Designing a minibinder against nitrogen regulation protein NR(I)

The chemical problem at this site is to cover a patch of nonpolar side chains, spread over helices and a loop, while accommodating the charged residues beside it. Burying nonpolar surface is generally favorable, but taking water away from a charge is costly unless it gets a partner. The target is nitrogen regulation protein NR(I) from Alcaligenaceae, and the binder is a helical minibinder of 65 residues.

Target sequence: MTKILIVDDEPLIAELLQDRLEAEGFEVVTQHNGLDALQTMLTLRPDLVISDLMMPSMGGVPMLTAMQENAYLADTPVILMSGRPEDDVPQDCRNYKAFLRKPMKLDDVVETVQRVTAGG

Starting binder: PNGMEKAALRAEIKALKAILIRLMNMLVDDLDHPTEGSDERIAELRRQEAETADKIHAARRRLAQ

Predicted starting complex, target first:
Amino acid sequence: MTKILIVDDEPLIAELLQDRLEAEGFEVVTQHNGLDALQTMLTLRPDLVISDLMMPSMGGVPMLTAMQENAYLADTPVILMSGRPEDDVPQDCRNYKAFLRKPMKLDDVVETVQRVTAGG
Amino acid sequence: PNGMEKAALRAEIKALKAILIRLMNMLVDDLDHPTEGSDERIAELRRQEAETADKIHAARRRLAQ
């Protein structure tokens, strides 16, 4: 079963997405900041991370940087979600599989997840 | 709250989540394909989205008591 980690500081949005992805047959775990997400990645070893860019404490950019510096996490595919333009992501942190501008429909997130996880 | 009240609260939360998803979809449609009146509709949809989220949180607080 494909394991997905959702990282989003808005618990209700994360819950809606988790419900929808679980209905599609994915195993889903949710965290609400980058620090908790990194700790979870080391034990869960998710097949995909879906992360908001803007989060309190540790946002998506520092989280991506930390993943790139860890041999166990560097190849983990990431989908970013943000209300901010993709241009706000530093050029050296562009090693993600998709960028979804918020707001977005849950069906579009699922379609992106299925494409990223199916294409390996 | 008793078992019947908890079941009613869970049903309310489920219904509110469905409303929230519909509001999110409508918001995306207006932002992606603006028409006359879209700015006013977007503002109203964001208000309804926040109100719906508040109702979910309130129902959750009642459920946890």

All structures and effects here come from computation, not from experiment. Each candidate is made from, and compared with, the best design so far, called the incumbent.

At the start, the binder's first helix lays Leu20, Ile21 and Met24 across the target's Leu12, Ile13, Leu16 and Leu106. Further along, binder Asn25, Leu27, Val28 and Leu31 meet the target loop of Pro103, Met104 and Lys105. Binder Lys17 forms salt bridges with target Glu15 and Asp19, as binder Asp29 does with target Lys105. From the binder's second helix, Ile56 touches target Leu12 and Arg60 pairs with target Glu15.

1. Leu20Ser with Ile21Trp is evaluated first, and the result is a far looser predicted binder than the incumbent. Both original side chains rest against target Leu16, with Leu20 also reaching target Leu12 and Ile21 target Leu106. The candidate cannot be placed reliably on the target, so lost nonpolar surface and added bulk are only possible explanations.

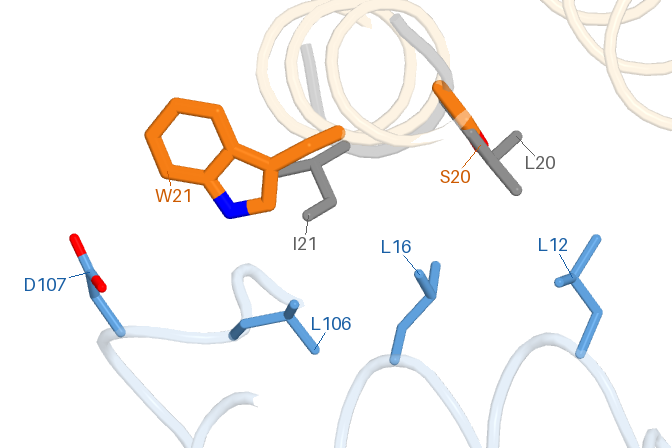
Leu20Ser and Ile21Trp near target Leu12, Leu16 and Leu106, with old side chains gray, new ones orange and target residues blue. In every panel, a dashed line is a polar contact in that particular model; only those that persist from model to model count as bonds in the text.

2. The binder with Lys17Tyr and Leu20Val is a much weaker predicted hit than the incumbent. Tyrosine lacks the charge that pairs with target Glu15 and Asp19, and valine has less reach than leucine. Either could matter, but no dependable bound structure emerges to show which.

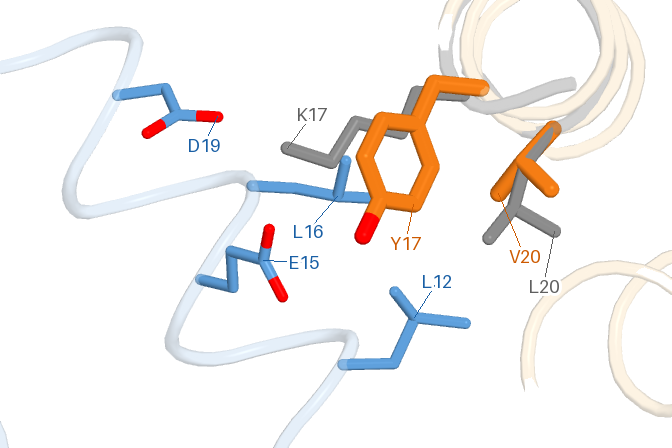
Lys17Tyr and Leu20Val beside target Leu12, Glu15, Leu16 and Asp19.

3. What is modeled here is Ile21Trp with Leu27Val, and it appears to impair binding. Tryptophan keeps isoleucine's partners, adds target Ile13, Leu17 and Met104, and hydrogen bonds to the Met104 backbone. However, the binder shifts: its residues 27 and 28 leave target Pro103, its Leu20 trades target Leu16 for Ile13, and its Asn25 moves from target Lys105 to Pro103 and the Met104 backbone. The new contacts apparently do not repay that rearrangement.

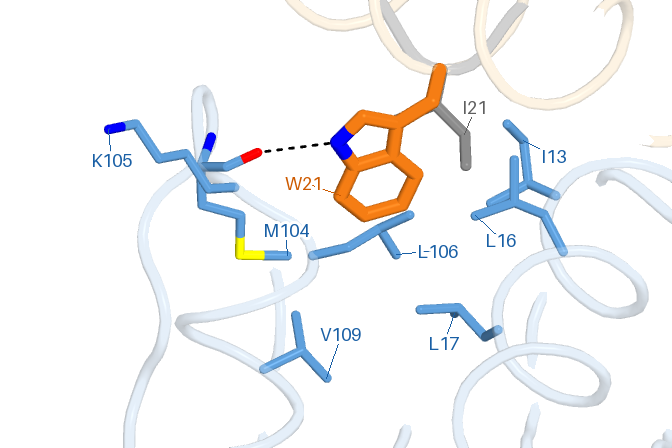
Ile21Trp among target Ile13, Leu16, Leu17, Met104 and Leu106.

4. Judged against the incumbent, Leu20Pro confers greatly diminished predicted binding. No trustworthy complex results, and this time a single change is responsible. Proline cannot donate a backbone hydrogen bond, so it probably distorts the first helix as well as removing the leucine that covers target Leu12 and Leu16.

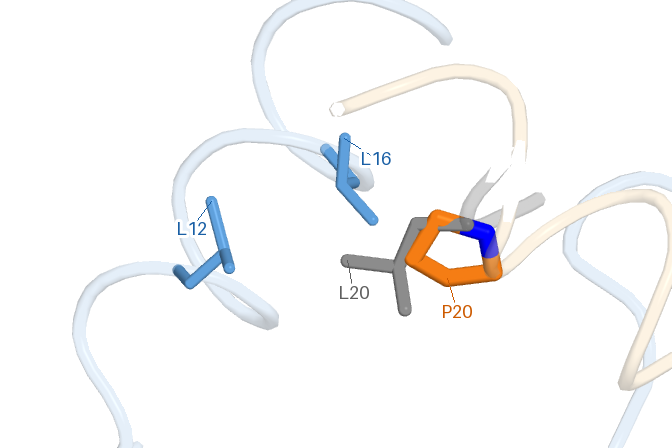
Leu20Pro opposite target Leu12 and Leu16.

5. For Met24Phe with Ala53Asn, the computed consequence is that binding worsens sharply. In the incumbent, Met24 leans on target Ile13, while Ala53 on the second helix only grazes target Leu12. A rigid ring may fit less readily than flexible methionine, but the candidate's placement is uncertain and the asparagine may share the blame.

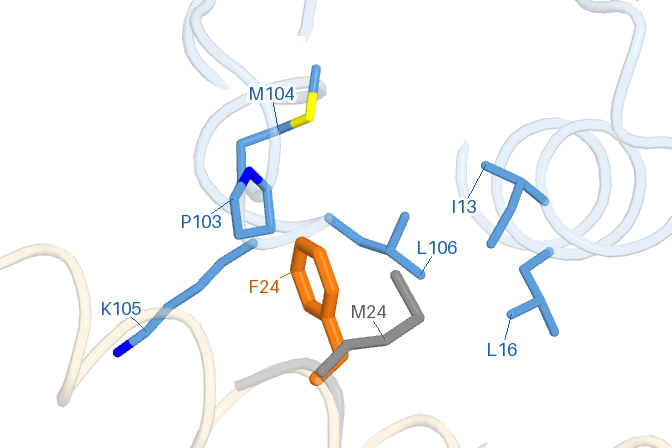
Met24Phe with target Ile13, Leu16 and Pro103 through Leu106.

6. Under evaluation next are Asn25Ala and Ile56Gln, which give a far looser predicted binder than the incumbent. One shortens the side chain lying against target Lys105, and the other puts a polar amide where isoleucine meets target Leu12. Both are plausible costs, though there is no reliable complex in which to check them.

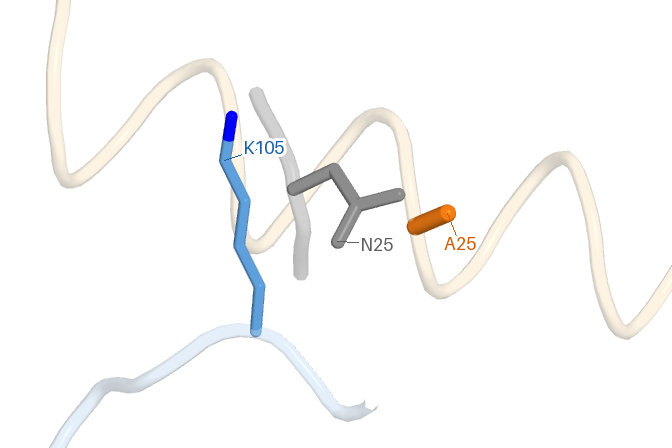
Asn25Ala next to target Lys105.

7. With Asn25Asp and Ala53Leu, the binder is predicted to be a much weaker hit than the incumbent. Aspartate stays against target Lys105, without forming a salt bridge, and leucine now makes proper contact with target Leu12. These contacts look reasonable and do not explain the loss.

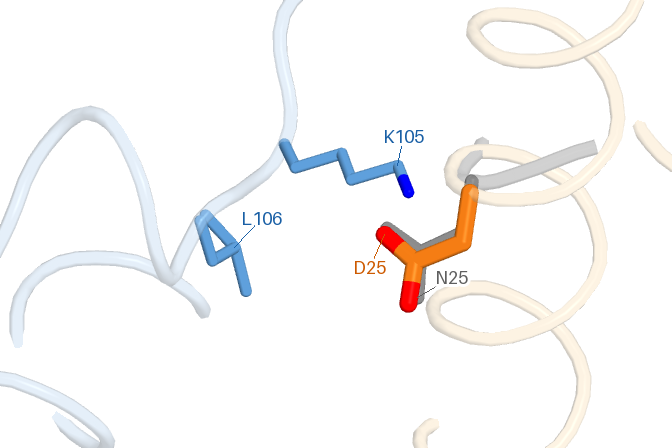
Asn25Asp beside target Lys105 and Leu106.

8. The modeled changes are Lys17Arg and Leu20Ala, and they appear to impair binding severely. The candidate finds no well-defined position on the target. Arginine preserves the positive charge facing target Glu15 and Asp19, so suspicion falls more on alanine being too small to cover target Leu12 and Leu16, although neither change is tested alone.

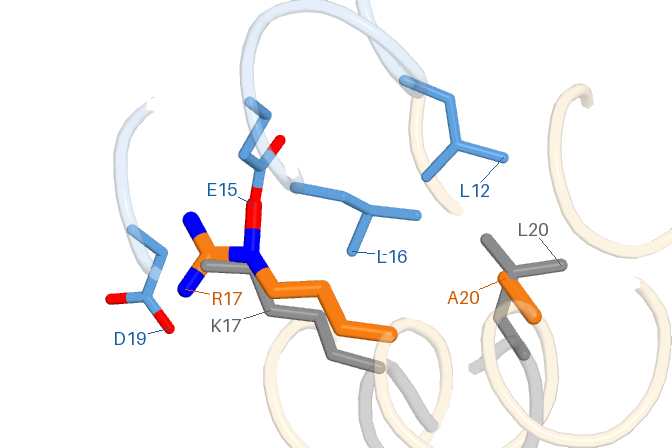
Lys17Arg and Leu20Ala with target Leu12, Glu15, Leu16 and Asp19.

9. Compared with the incumbent, Leu20Tyr with Val28Ala confers improved predicted binding. Tyrosine keeps target Leu12 and Leu16 and also reaches target Ile13, which binder Met24 gives up. Alanine retains only Met104 of the target loop. The ring's broader coverage is the likelier source of the gain, but that is an inference, and both changes pass into the new incumbent.

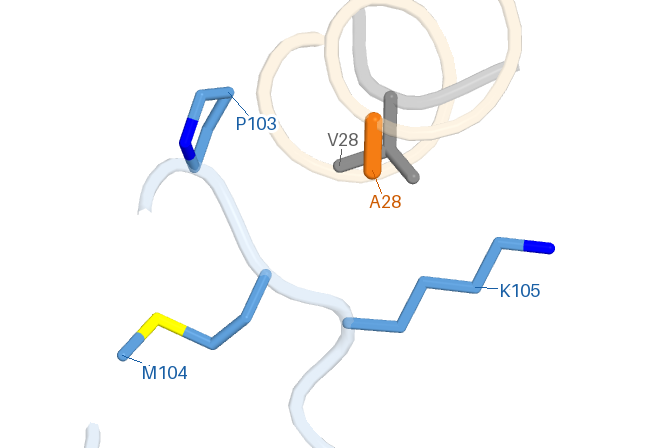
Val28Ala against target Pro103, Met104 and Lys105.

10. The consequence of Leu27Tyr with Arg60Thr is that predicted binding worsens greatly. Tyrosine still touches target Pro103, and binder Ala28 moves from target Met104 to Pro103. Threonine makes no lasting contact, so the salt bridge from binder position 60 to target Glu15 goes unreplaced. That may be the main cost, though the bulkier ring could contribute.

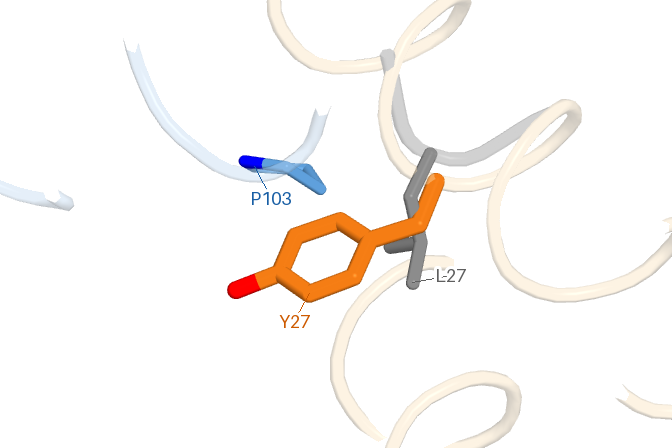
Leu27Tyr beside target Pro103.

11. Asp32Glu is evaluated alone, and the result is predicted to bind about as tightly as the incumbent. Neither acid at this first-helix position engages the target consistently, so a longer side chain of the same charge presumably has little to alter. The incumbent keeps Asp32.

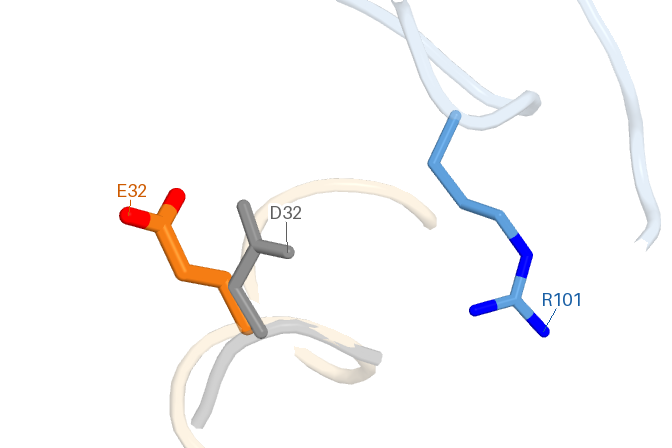
Asp32Glu shown with target Arg101.

12. The binder carrying Ile21Val and Ala28Asp is a far weaker computed hit than the incumbent. No credible bound arrangement is found. Valine offers less surface to target Leu16 and Leu106, while aspartate brings a charge to the spot against target Met104, where shedding water could be expensive.

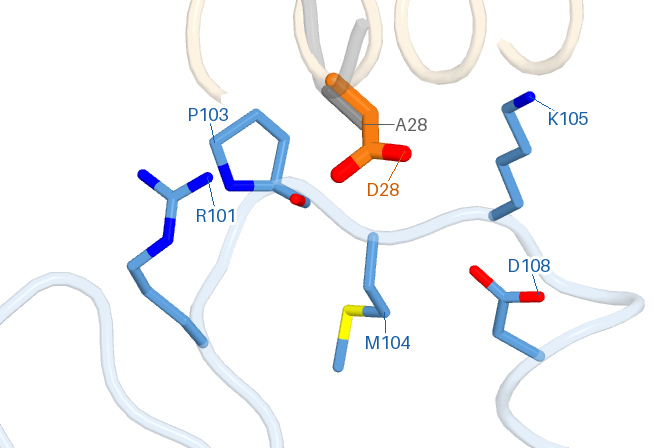
Ala28Asp near target Arg101, Pro103, Met104, Lys105 and Asp108.

13. Modeled together, Leu31Lys and Ile56Val appear to leave binding essentially unaffected. Lysine keeps target Pro103 and extends along target Arg101 and Lys102, where like charges may offset the extra contact. Valine still reaches target Leu12. The pair is tolerated but is not carried forward.

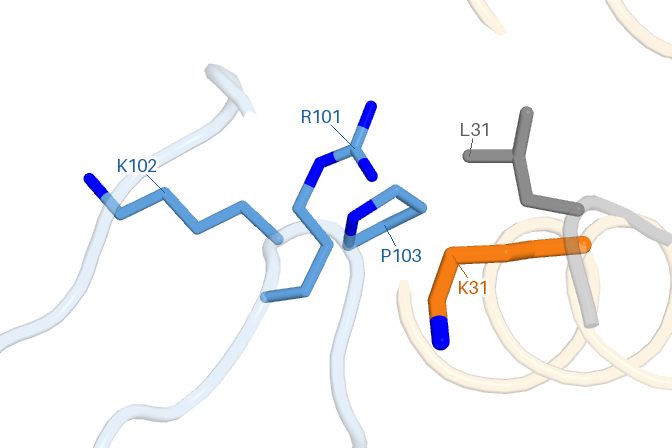
Leu31Lys alongside target Arg101, Lys102 and Pro103.

14. Set against the incumbent, Ala28Val with Ala50Lys confers better predicted binding. The restored valine spans target Pro103, Met104 and Lys105, whereas alanine reaches only Met104. Position 50, on the binder's second helix, has no stable target contact before or after. Fuller coverage of the loop is the natural reading, although an indirect effect of the lysine is possible. Both changes join the incumbent.

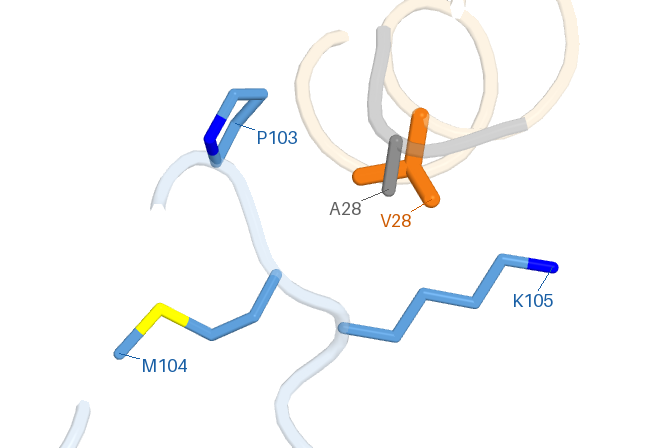
Ala28Val facing target Pro103, Met104 and Lys105.

15. For Asn25Tyr with Val28Ser, the prediction is that binding worsens. Tyrosine lies along target Lys105, Leu106 and Asp107, hydrogen bonding to the backbone of the latter two and to the Asp107 side chain. Serine bonds to the target's Pro103 backbone and touches Lys105, but loses Met104. Since new hydrogen bonds largely replace bonds to water, they may not make up for valine's nonpolar fit.

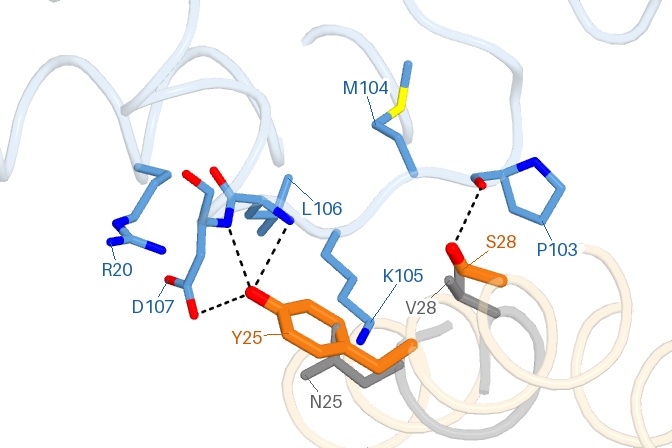
Asn25Tyr and Val28Ser with target Pro103 through Asp107.

16. Evaluating Tyr20Val with Leu27Tyr gives a far looser predicted binder than the incumbent. Valine holds target Leu12 and Leu16 but leaves target Ile13 to binder Met24, and the new tyrosine stays on target Pro103. Reduced coverage at binder position 20 is a plausible cause. However, Leu27Tyr also features in the large loss of candidate 10, so it may carry its own penalty.

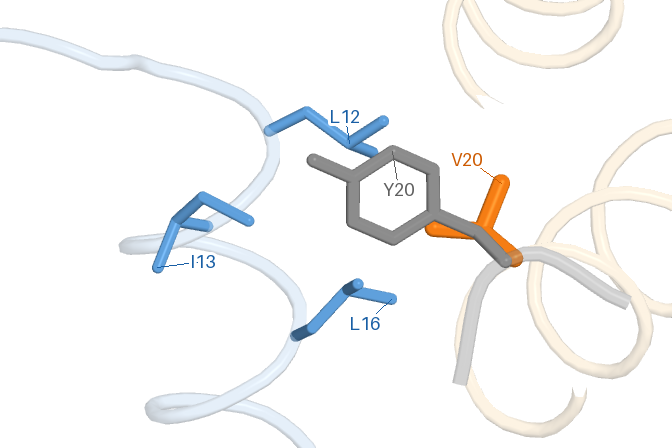
Tyr20Val opposite target Leu12, Ile13 and Leu16.

17. The binder with Arg60His is a stronger predicted hit than the incumbent. The salt bridge to target Glu15 becomes a hydrogen bond, and the gain belongs to this change alone. That swap does not itself explain an improvement, though histidine may keep Glu15 partnered while giving up less flexibility than arginine. The change is kept.

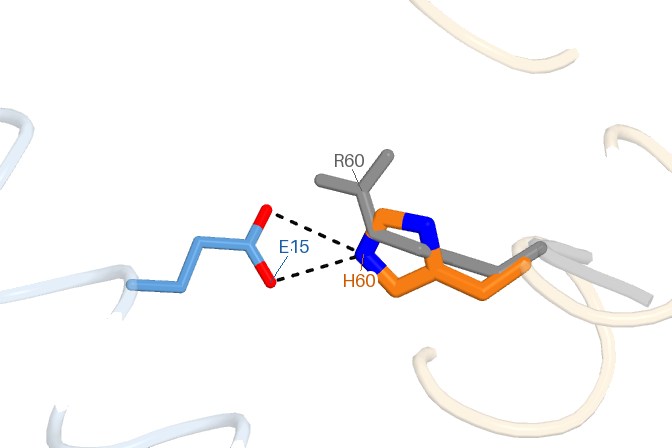
Arg60His next to target Glu15.

Candidate 17 is the best design overall, with a confidently modeled interface and far better predicted binding than the start. Its net changes are Leu20Tyr, Ala50Lys and Arg60His.

Final binder: PNGMEKAALRAEIKALKAIYIRLMNMLVDDLDHPTEGSDERIAELRRQEKETADKIHAAHRRLAQ

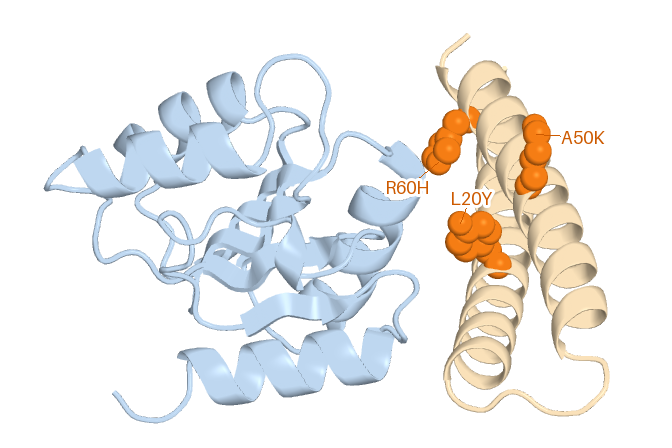
The whole final complex, with the target pale blue, the binder pale orange and side chains that differ from the start as orange spheres.

For this target, the predictions favor broad coverage of the nonpolar patch. In the final model, binder Tyr20 covers target Leu12 and Leu16, though it no longer touches Ile13. Binder Ile21 spans target Leu16 and Leu106, binder Met24 now meets target Leu106, and binder Ile56 rests on target Leu12. Against the target loop, they favor a compact branched side chain, the binder's Val28, with its Leu27 and Leu31 on target Pro103 and its Asn25 on target Lys105. The surrounding charges keep polar partners: binder Lys17 for target Glu15 and Asp19, binder Asp29 for target Lys105, and binder His60, preferred over arginine, for target Glu15.

The predictions argue against proline at binder position 20. With less certainty, because the changes come in pairs, they also disfavor small residues at 20, a resized Ile21, phenylalanine at 24, replacements for Asn25 or Leu27, and polar or charged residues at 28. Extra contacts and hydrogen bonds are no sure guide to better predicted binding when they come at the expense of the nonpolar fit against the loop.